Researcher: The target is a bacterial WYL domain-containing protein.

Target sequence: MLELIIDAINKRKEIIFTYSGLNRTAQPAAVGVSTAGNIVLRCFQTKGAHVTAGHEWDLCRVDQISNLSITENVFDDDPPNYRKGDRGMQKIFAEL

Starting nanobody sequence: QVQLVESGGGLVQPGGSLRLSCAASGFTFSEASMYWVRQPPGKGLEWVSGILYDGSFQIYADSVEGRFTIIRDNDKKMVYLQMTSLKTEDTAVYYCAKGGGSDADSPLDYEGQGTQVTVSS

Modeller: Every structure and outcome here is a computed prediction, and none is an experimental measurement.

Researcher: With each chain numbered sequentially, what's the binding verdict on D105Y/L108F in the nanobody?

Modeller: Unfavorable: predicted binding is far weaker. Binder Asp105 only grazes target Ala36, while Leu108 rests against target Gly37. With aromatic rings at both positions, the mutant has no reliable pose. The added bulk may crowd this surface, but neither mutation can be blamed alone.

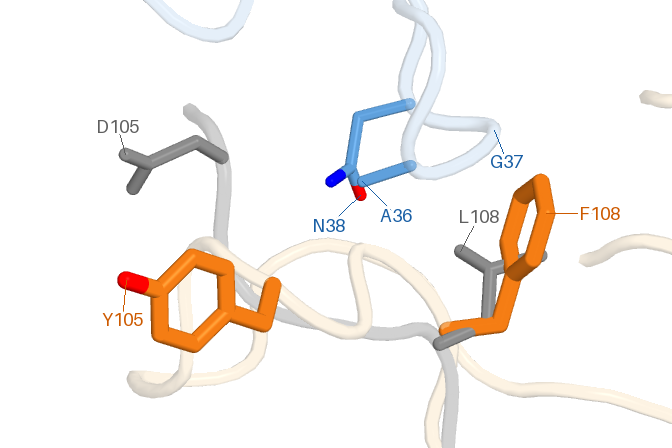
D105Y/L108F laid onto the earlier pose, with old side chains gray, new ones orange, and target Ala36, Gly37 and Asn38 blue. Throughout, dashed lines are the polar contacts of just the one model drawn; a bond that most other predictions lack is treated as absent in the text.

Researcher: Does G100A strengthen the binder's hold on the target?

Modeller: No, modelled binding gets weaker. The backbone of binder Gly100 hydrogen-bonds to target Arg61, and with alanine the placement becomes uncertain. The loop may need a conformation that glycine reaches more easily.

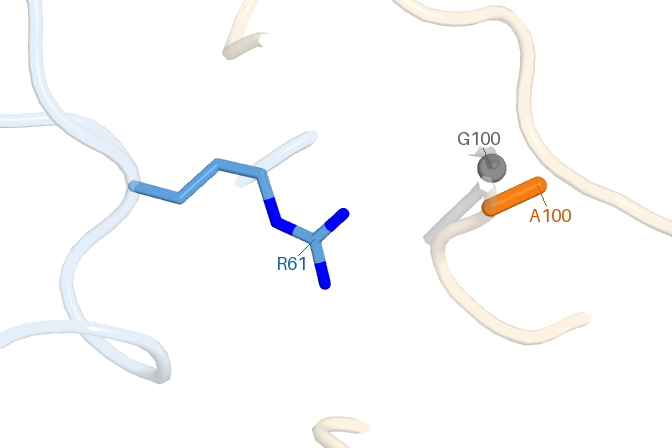
G100A beside target Arg61.

Researcher: What's the effect of G100N?

Modeller: Negative: binding is predicted to weaken. Asparagine offers hydrogen-bonding groups, yet no dependable pose shows it preserving or replacing the bond to target Arg61. Polarity apparently doesn't make up for losing glycine.

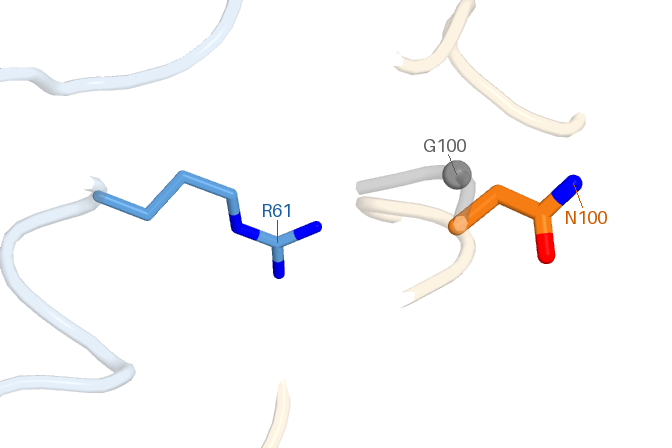
G100N with target Arg61.

Researcher: What does S106E do to binding?

Modeller: Nothing notable; computed binding holds steady, and the starting design stays. Binder residue 106 bonds to target Asn38 through its backbone, which glutamate does too. Elsewhere, binder Phe57 gains a contact with target Ile6, without evident benefit.

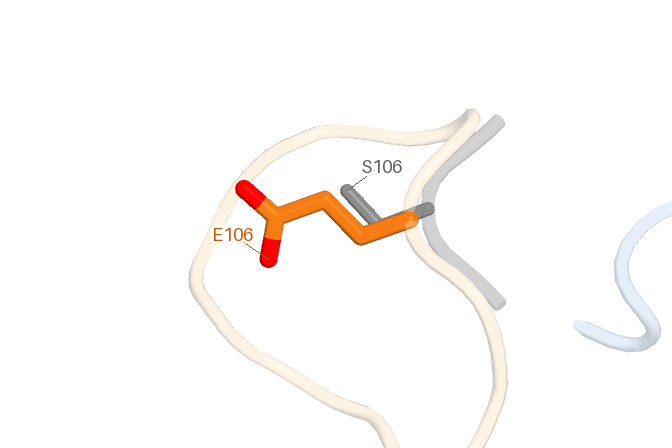
S106E, with no target residue near enough to draw.

Researcher: What's the verdict on I59V?

Modeller: Favorable: stronger predicted binding, making this the best design so far. Binder Ile59 lies against target Ile39, Lys91 and Phe93. Valine keeps those contacts and adds target Val33. It is still branched and hydrophobic but a carbon shorter, which may let it settle better into this largely nonpolar patch of strands.

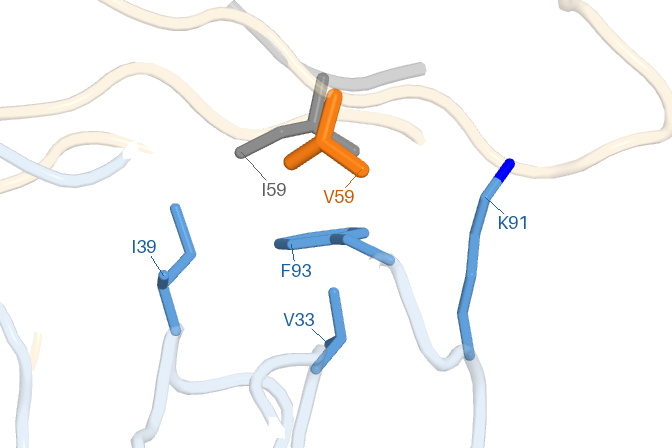
I59V among target Val33, Ile39, Lys91 and Phe93.

Researcher: With Val59 carried forward, does Y35R/L52Q strengthen binding?

Modeller: No, it is expected to get much weaker. Binder Tyr35 lies against target Asn38 and Ile39 and hydrogen-bonds to the Ile39 backbone, while binder Leu52 touches target Leu2 and Ile39. The mutant cannot be placed reliably. Charged and polar replacements probably cover this patch poorly, though the pair doesn't separate their effects.

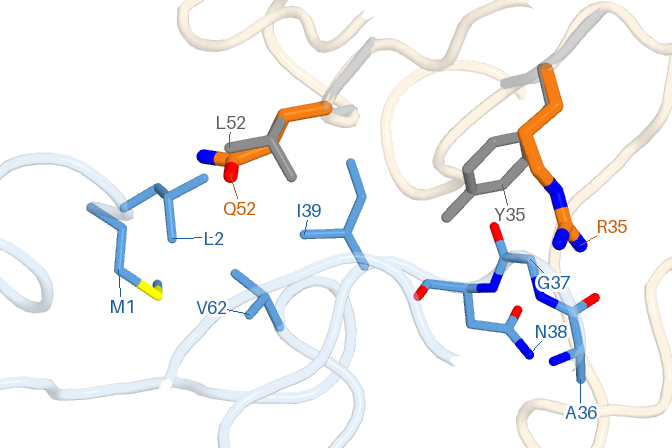
Y35R/L52Q laid onto the earlier pose, near target Leu2, Asn38, Ile39 and Val62.

Researcher: What's the effect of G100D?

Modeller: Negative, with a large predicted loss. Glycine's backbone bond to target Arg61 gives way to an uncertain pose. Aspartate might look like a partner for arginine, but alanine, asparagine and aspartate all do worse here, suggesting that space or backbone shape matters more than charge pairing.

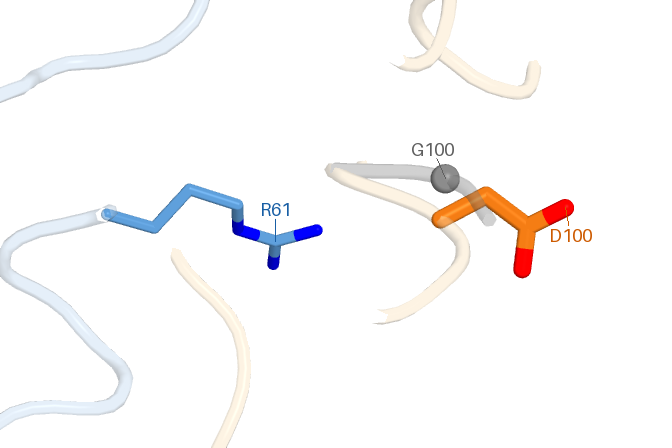
G100D next to target Arg61.

Researcher: What does E31K do to binding?

Modeller: Predicted binding holds steady, so the mutation isn't kept. Binder Glu31 only brushes target Asp63, as does lysine. The contact is probably too marginal for a charge reversal to matter.

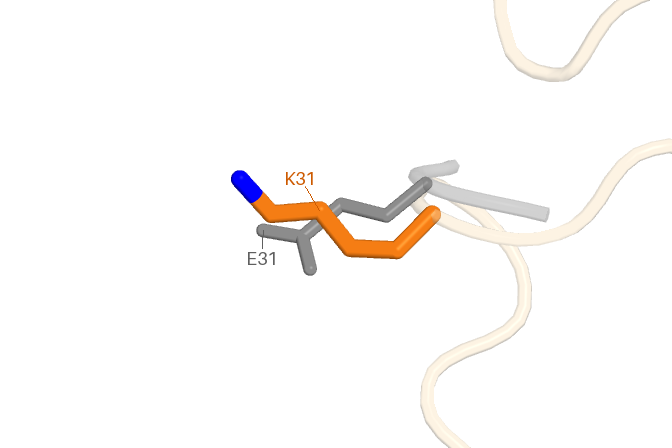
E31K, with no target residue within drawing range.

Researcher: What's the binding verdict on Y35Q?

Modeller: Unfavorable: far weaker modelled binding. Glutamine could in principle replace tyrosine's hydrogen bond to the backbone of target Ile39, but no trustworthy pose emerges. It lacks the broad ring that lies against target Asn38 and Ile39, so a polar tip alone seems insufficient.

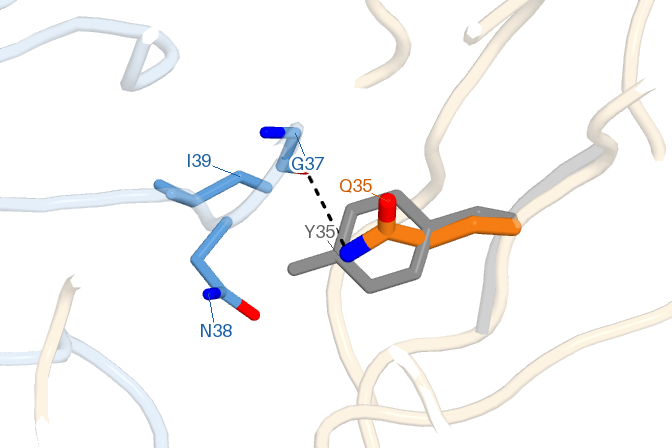
Y35Q beside target Gly37, Asn38 and Ile39.

Researcher: Does Y35I strengthen the hold?

Modeller: No, predicted binding drops sharply, and the pose is again uncertain. Isoleucine is hydrophobic, but has neither tyrosine's flat face nor a hydroxyl to reach the backbone of target Ile39. Nonpolar character alone seems insufficient too.

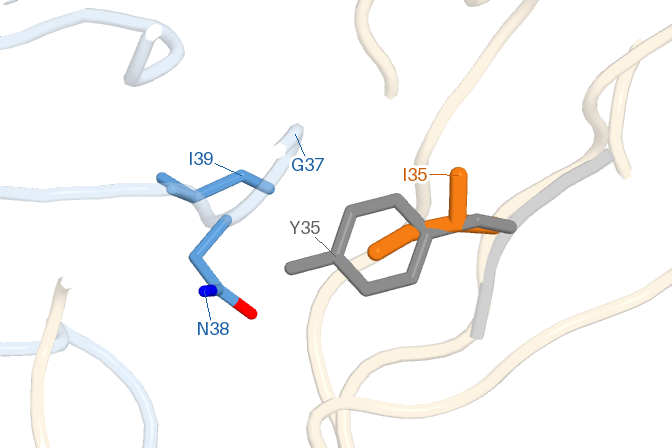
Y35I with target Gly37, Asn38 and Ile39.

Researcher: How does L52E affect binding?

Modeller: Negatively, and by a wide computed margin. Binder Leu52 meets target Leu2 and Ile39, whereas the glutamate mutant has no settled placement. Burying a carboxylate against those hydrocarbon side chains would cost it its water shell, a likely reason for the loss.

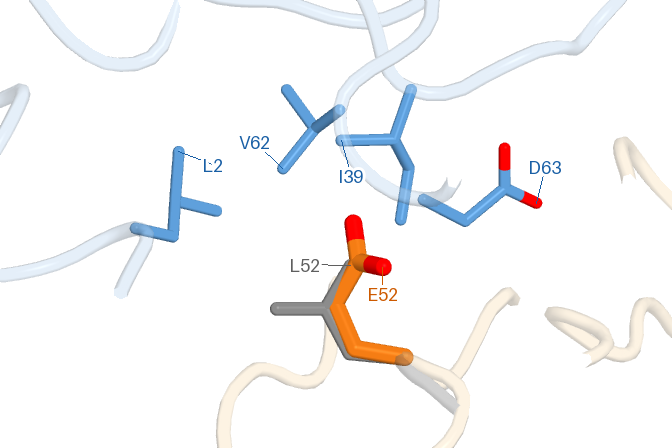
L52E laid onto the earlier pose, with target Leu2, Ile39, Val62 and Asp63.

Researcher: What does Y35N/G101D do?

Modeller: It greatly weakens predicted binding. Asparagine removes the binder's ring from target Asn38 and Ile39, and aspartate replaces a glycine that only skims target Arg61 in this design. No reliable pose remains. The other Tyr35 mutants suggest that losing tyrosine could be enough, leaving the part played by G101D unknown.

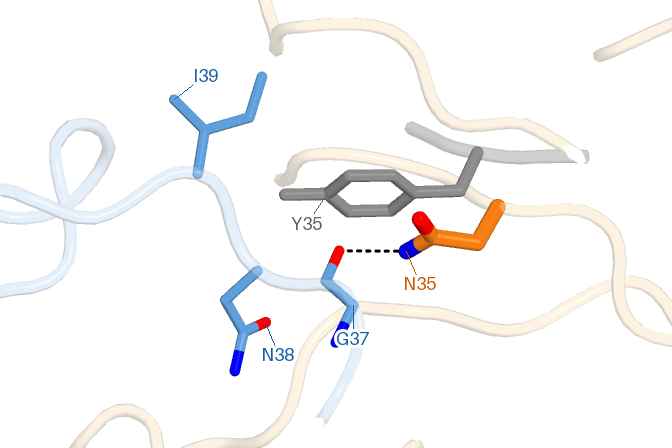
Y35N near target Gly37, Asn38 and Ile39.

Researcher: What's the verdict on A32H/D103S?

Modeller: Favorable: computed binding is stronger, and both mutations join the best design so far. Binder residue 32 hardly touches target Asp63 before or after. Binder Asp103 grazes target Arg61, and serine grazes both Arg61 and Asn38. These faint contacts don't explain the gain, and neither mutation can take sole credit.

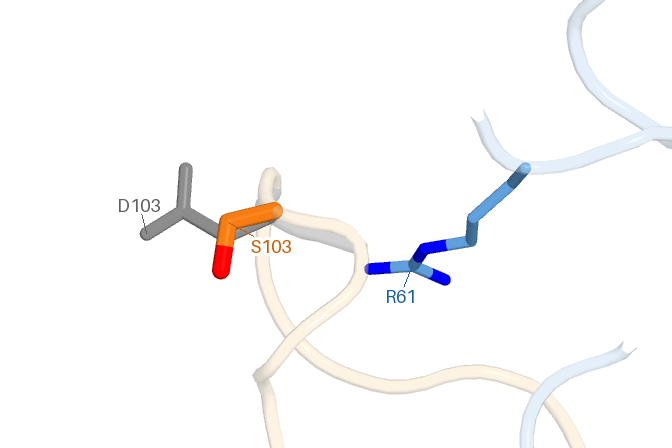
D103S beside target Arg61.

Researcher: On that background, does A104G strengthen binding?

Modeller: Yes, predicted binding is far stronger, and Gly104 is carried forward. Binder Ala104 rests on target Leu59 and makes a backbone hydrogen bond to target Asn38. Glycine keeps that bond, adds one to target Ser34, and pairs backbone to backbone with Leu59. The backbone of binder Ser102 also gains a bond to target Tyr19. Removing the methyl group plausibly lets the loop bend closer to the target's strands.

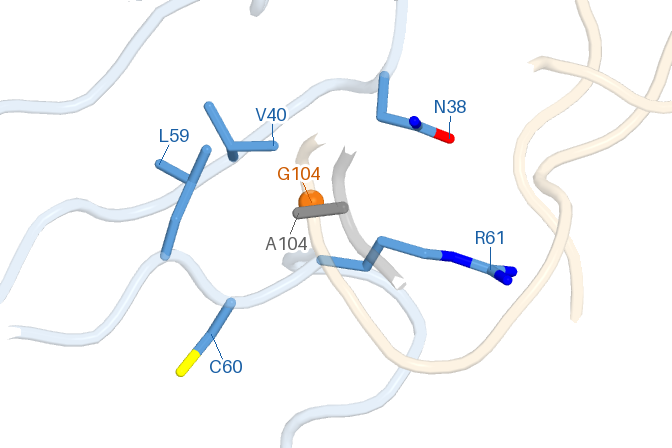
A104G among target Asn38, Val40, Leu59, Cys60 and Arg61.

Researcher: What's the effect of S106T?

Modeller: Negative: modelled binding weakens. The backbone bond to target Asn38 survives, so the contacts give no clear cause. Threonine's branch next to the backbone might strain the loop. Glutamate has no branch there and is tolerated, although in an earlier design.

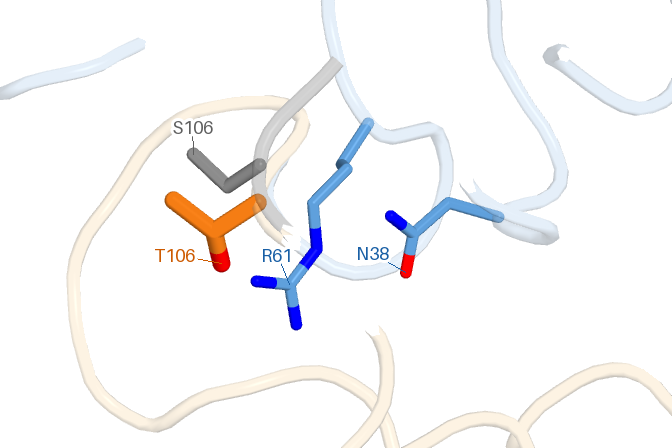
S106T with target Asn38 and Arg61.

Researcher: What does S33D do to binding?

Modeller: It weakens it severely in the prediction. Binder Ser33 sits against target Asp63 and bonds to it through the backbone. Aspartate keeps both interactions but brings its negative charge close to that of Asp63, so repulsion is the likely cause.

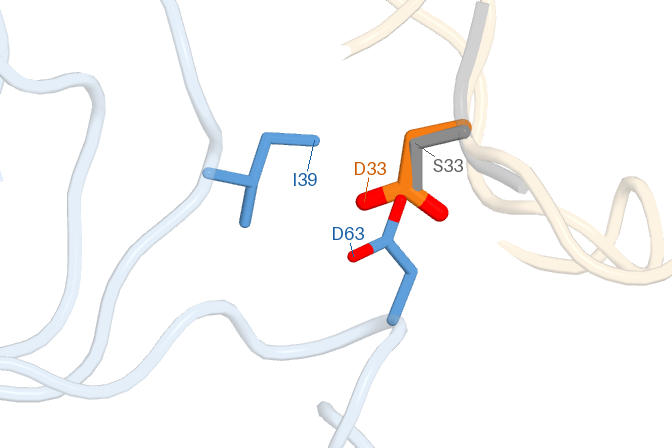
S33D near target Ile39 and Asp63.

Researcher: What's the binding verdict on Y35H?

Modeller: Unfavorable: much weaker expected binding. Histidine bonds to the backbone of target Gly37, giving up tyrosine's bond to Ile39 and its packing against Asn38 and Ile39. Binder Trp47 also loses its bond to target Gly37, and binder Leu108 its contact with target Asn38. The smaller ring seems to fall short and unsettle its neighbors.

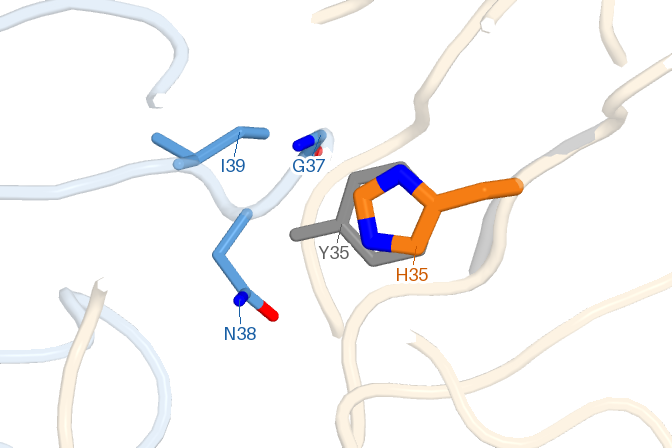
Y35H alongside target Gly37, Asn38 and Ile39.

Researcher: Does Y53F strengthen the hold on the target?

Modeller: No, predicted binding stays roughly where it is, and binder Tyr53 remains. Either ring leans on target Asp63, so this hydroxyl appears to contribute little.

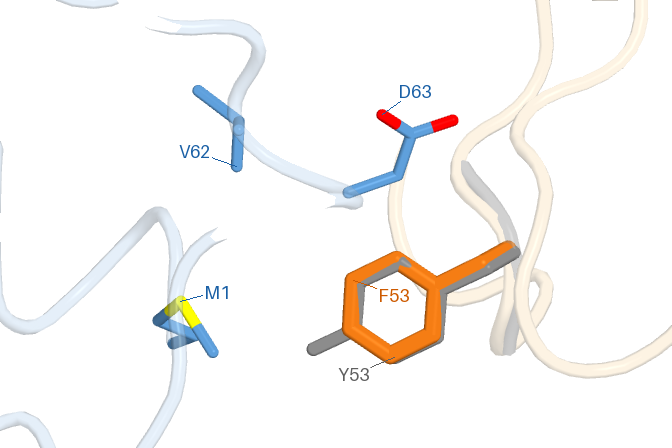
Y53F with target Met1, Val62 and Asp63.

Researcher: What's the effect of Y53K?

Modeller: Neutral, as computed, so it isn't adopted. Lysine keeps tyrosine's contact with target Asp63 and adds a hydrogen bond to its backbone, while the backbone of binder Glu31 gains one to target Gln64. The cost of ordering a flexible side chain and displacing water may offset those bonds.

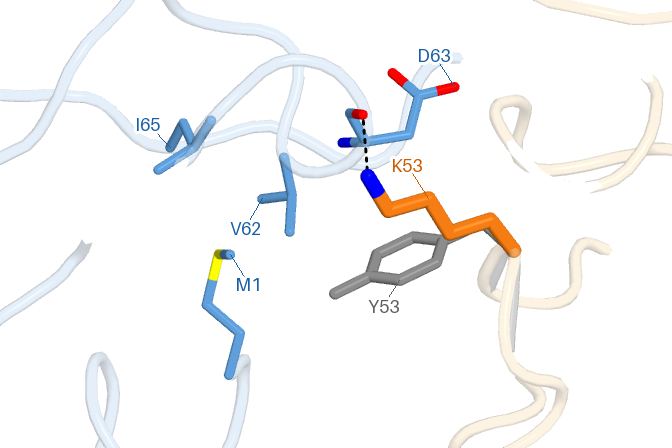
Y53K near target Met1, Val62, Asp63 and Ile65.

Researcher: Which design is best overall?

Modeller: The one carrying A32H/I59V/D103S/A104G. It has a confidently modelled interface and far stronger predicted binding than the start.

Its sequence is: QVQLVESGGGLVQPGGSLRLSCAASGFTFSEHSMYWVRQPPGKGLEWVSGILYDGSFQVYADSVEGRFTIIRDNDKKMVYLQMTSLKTEDTAVYYCAKGGGSSGDSPLDYEGQGTQVTVSS

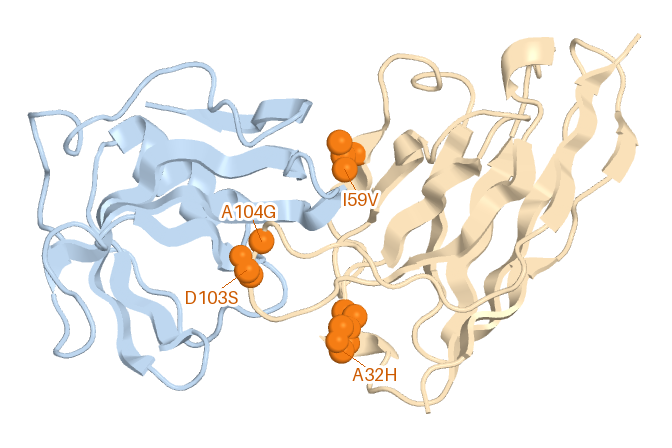
The final complex, with the target pale blue, the binder pale orange, and side chains that differ from the start as orange spheres.

Researcher: What does this target want from a binder?

Modeller: The predictions favor close-fitting aromatic and aliphatic side chains around target Ile39. Binder Tyr35 combines packing with a hydrogen bond to the target backbone, and every mutant replacing it fares far worse. Leucine suits binder position 52, and valine suits 59 better than isoleucine.

They also favor a binder loop that bonds through its backbone: Gly101 to target Arg61, Ser102 to target Tyr19, Gly104 to target Ser34, Asn38 and Leu59, and Ser106 to target Asn38. Glycine is preferred at binder positions 100 and 104, while His32 and Ser103 are supported only as a pair.

Binder Trp47 covers target Val33, Gly37 and Gln90, and binder Phe57 meets target Leu2 and Phe93. Target Lys91 bonds to the backbone of binder Tyr60 and forms a salt bridge with binder Asp62. No mutant tests those binder positions, whereas 31 and 53 tolerate the changes tried.

On the binder, the predictions argue against acidic residues at 33, 52 or 100, threonine at 106, and paired aromatic rings at 105 and 108.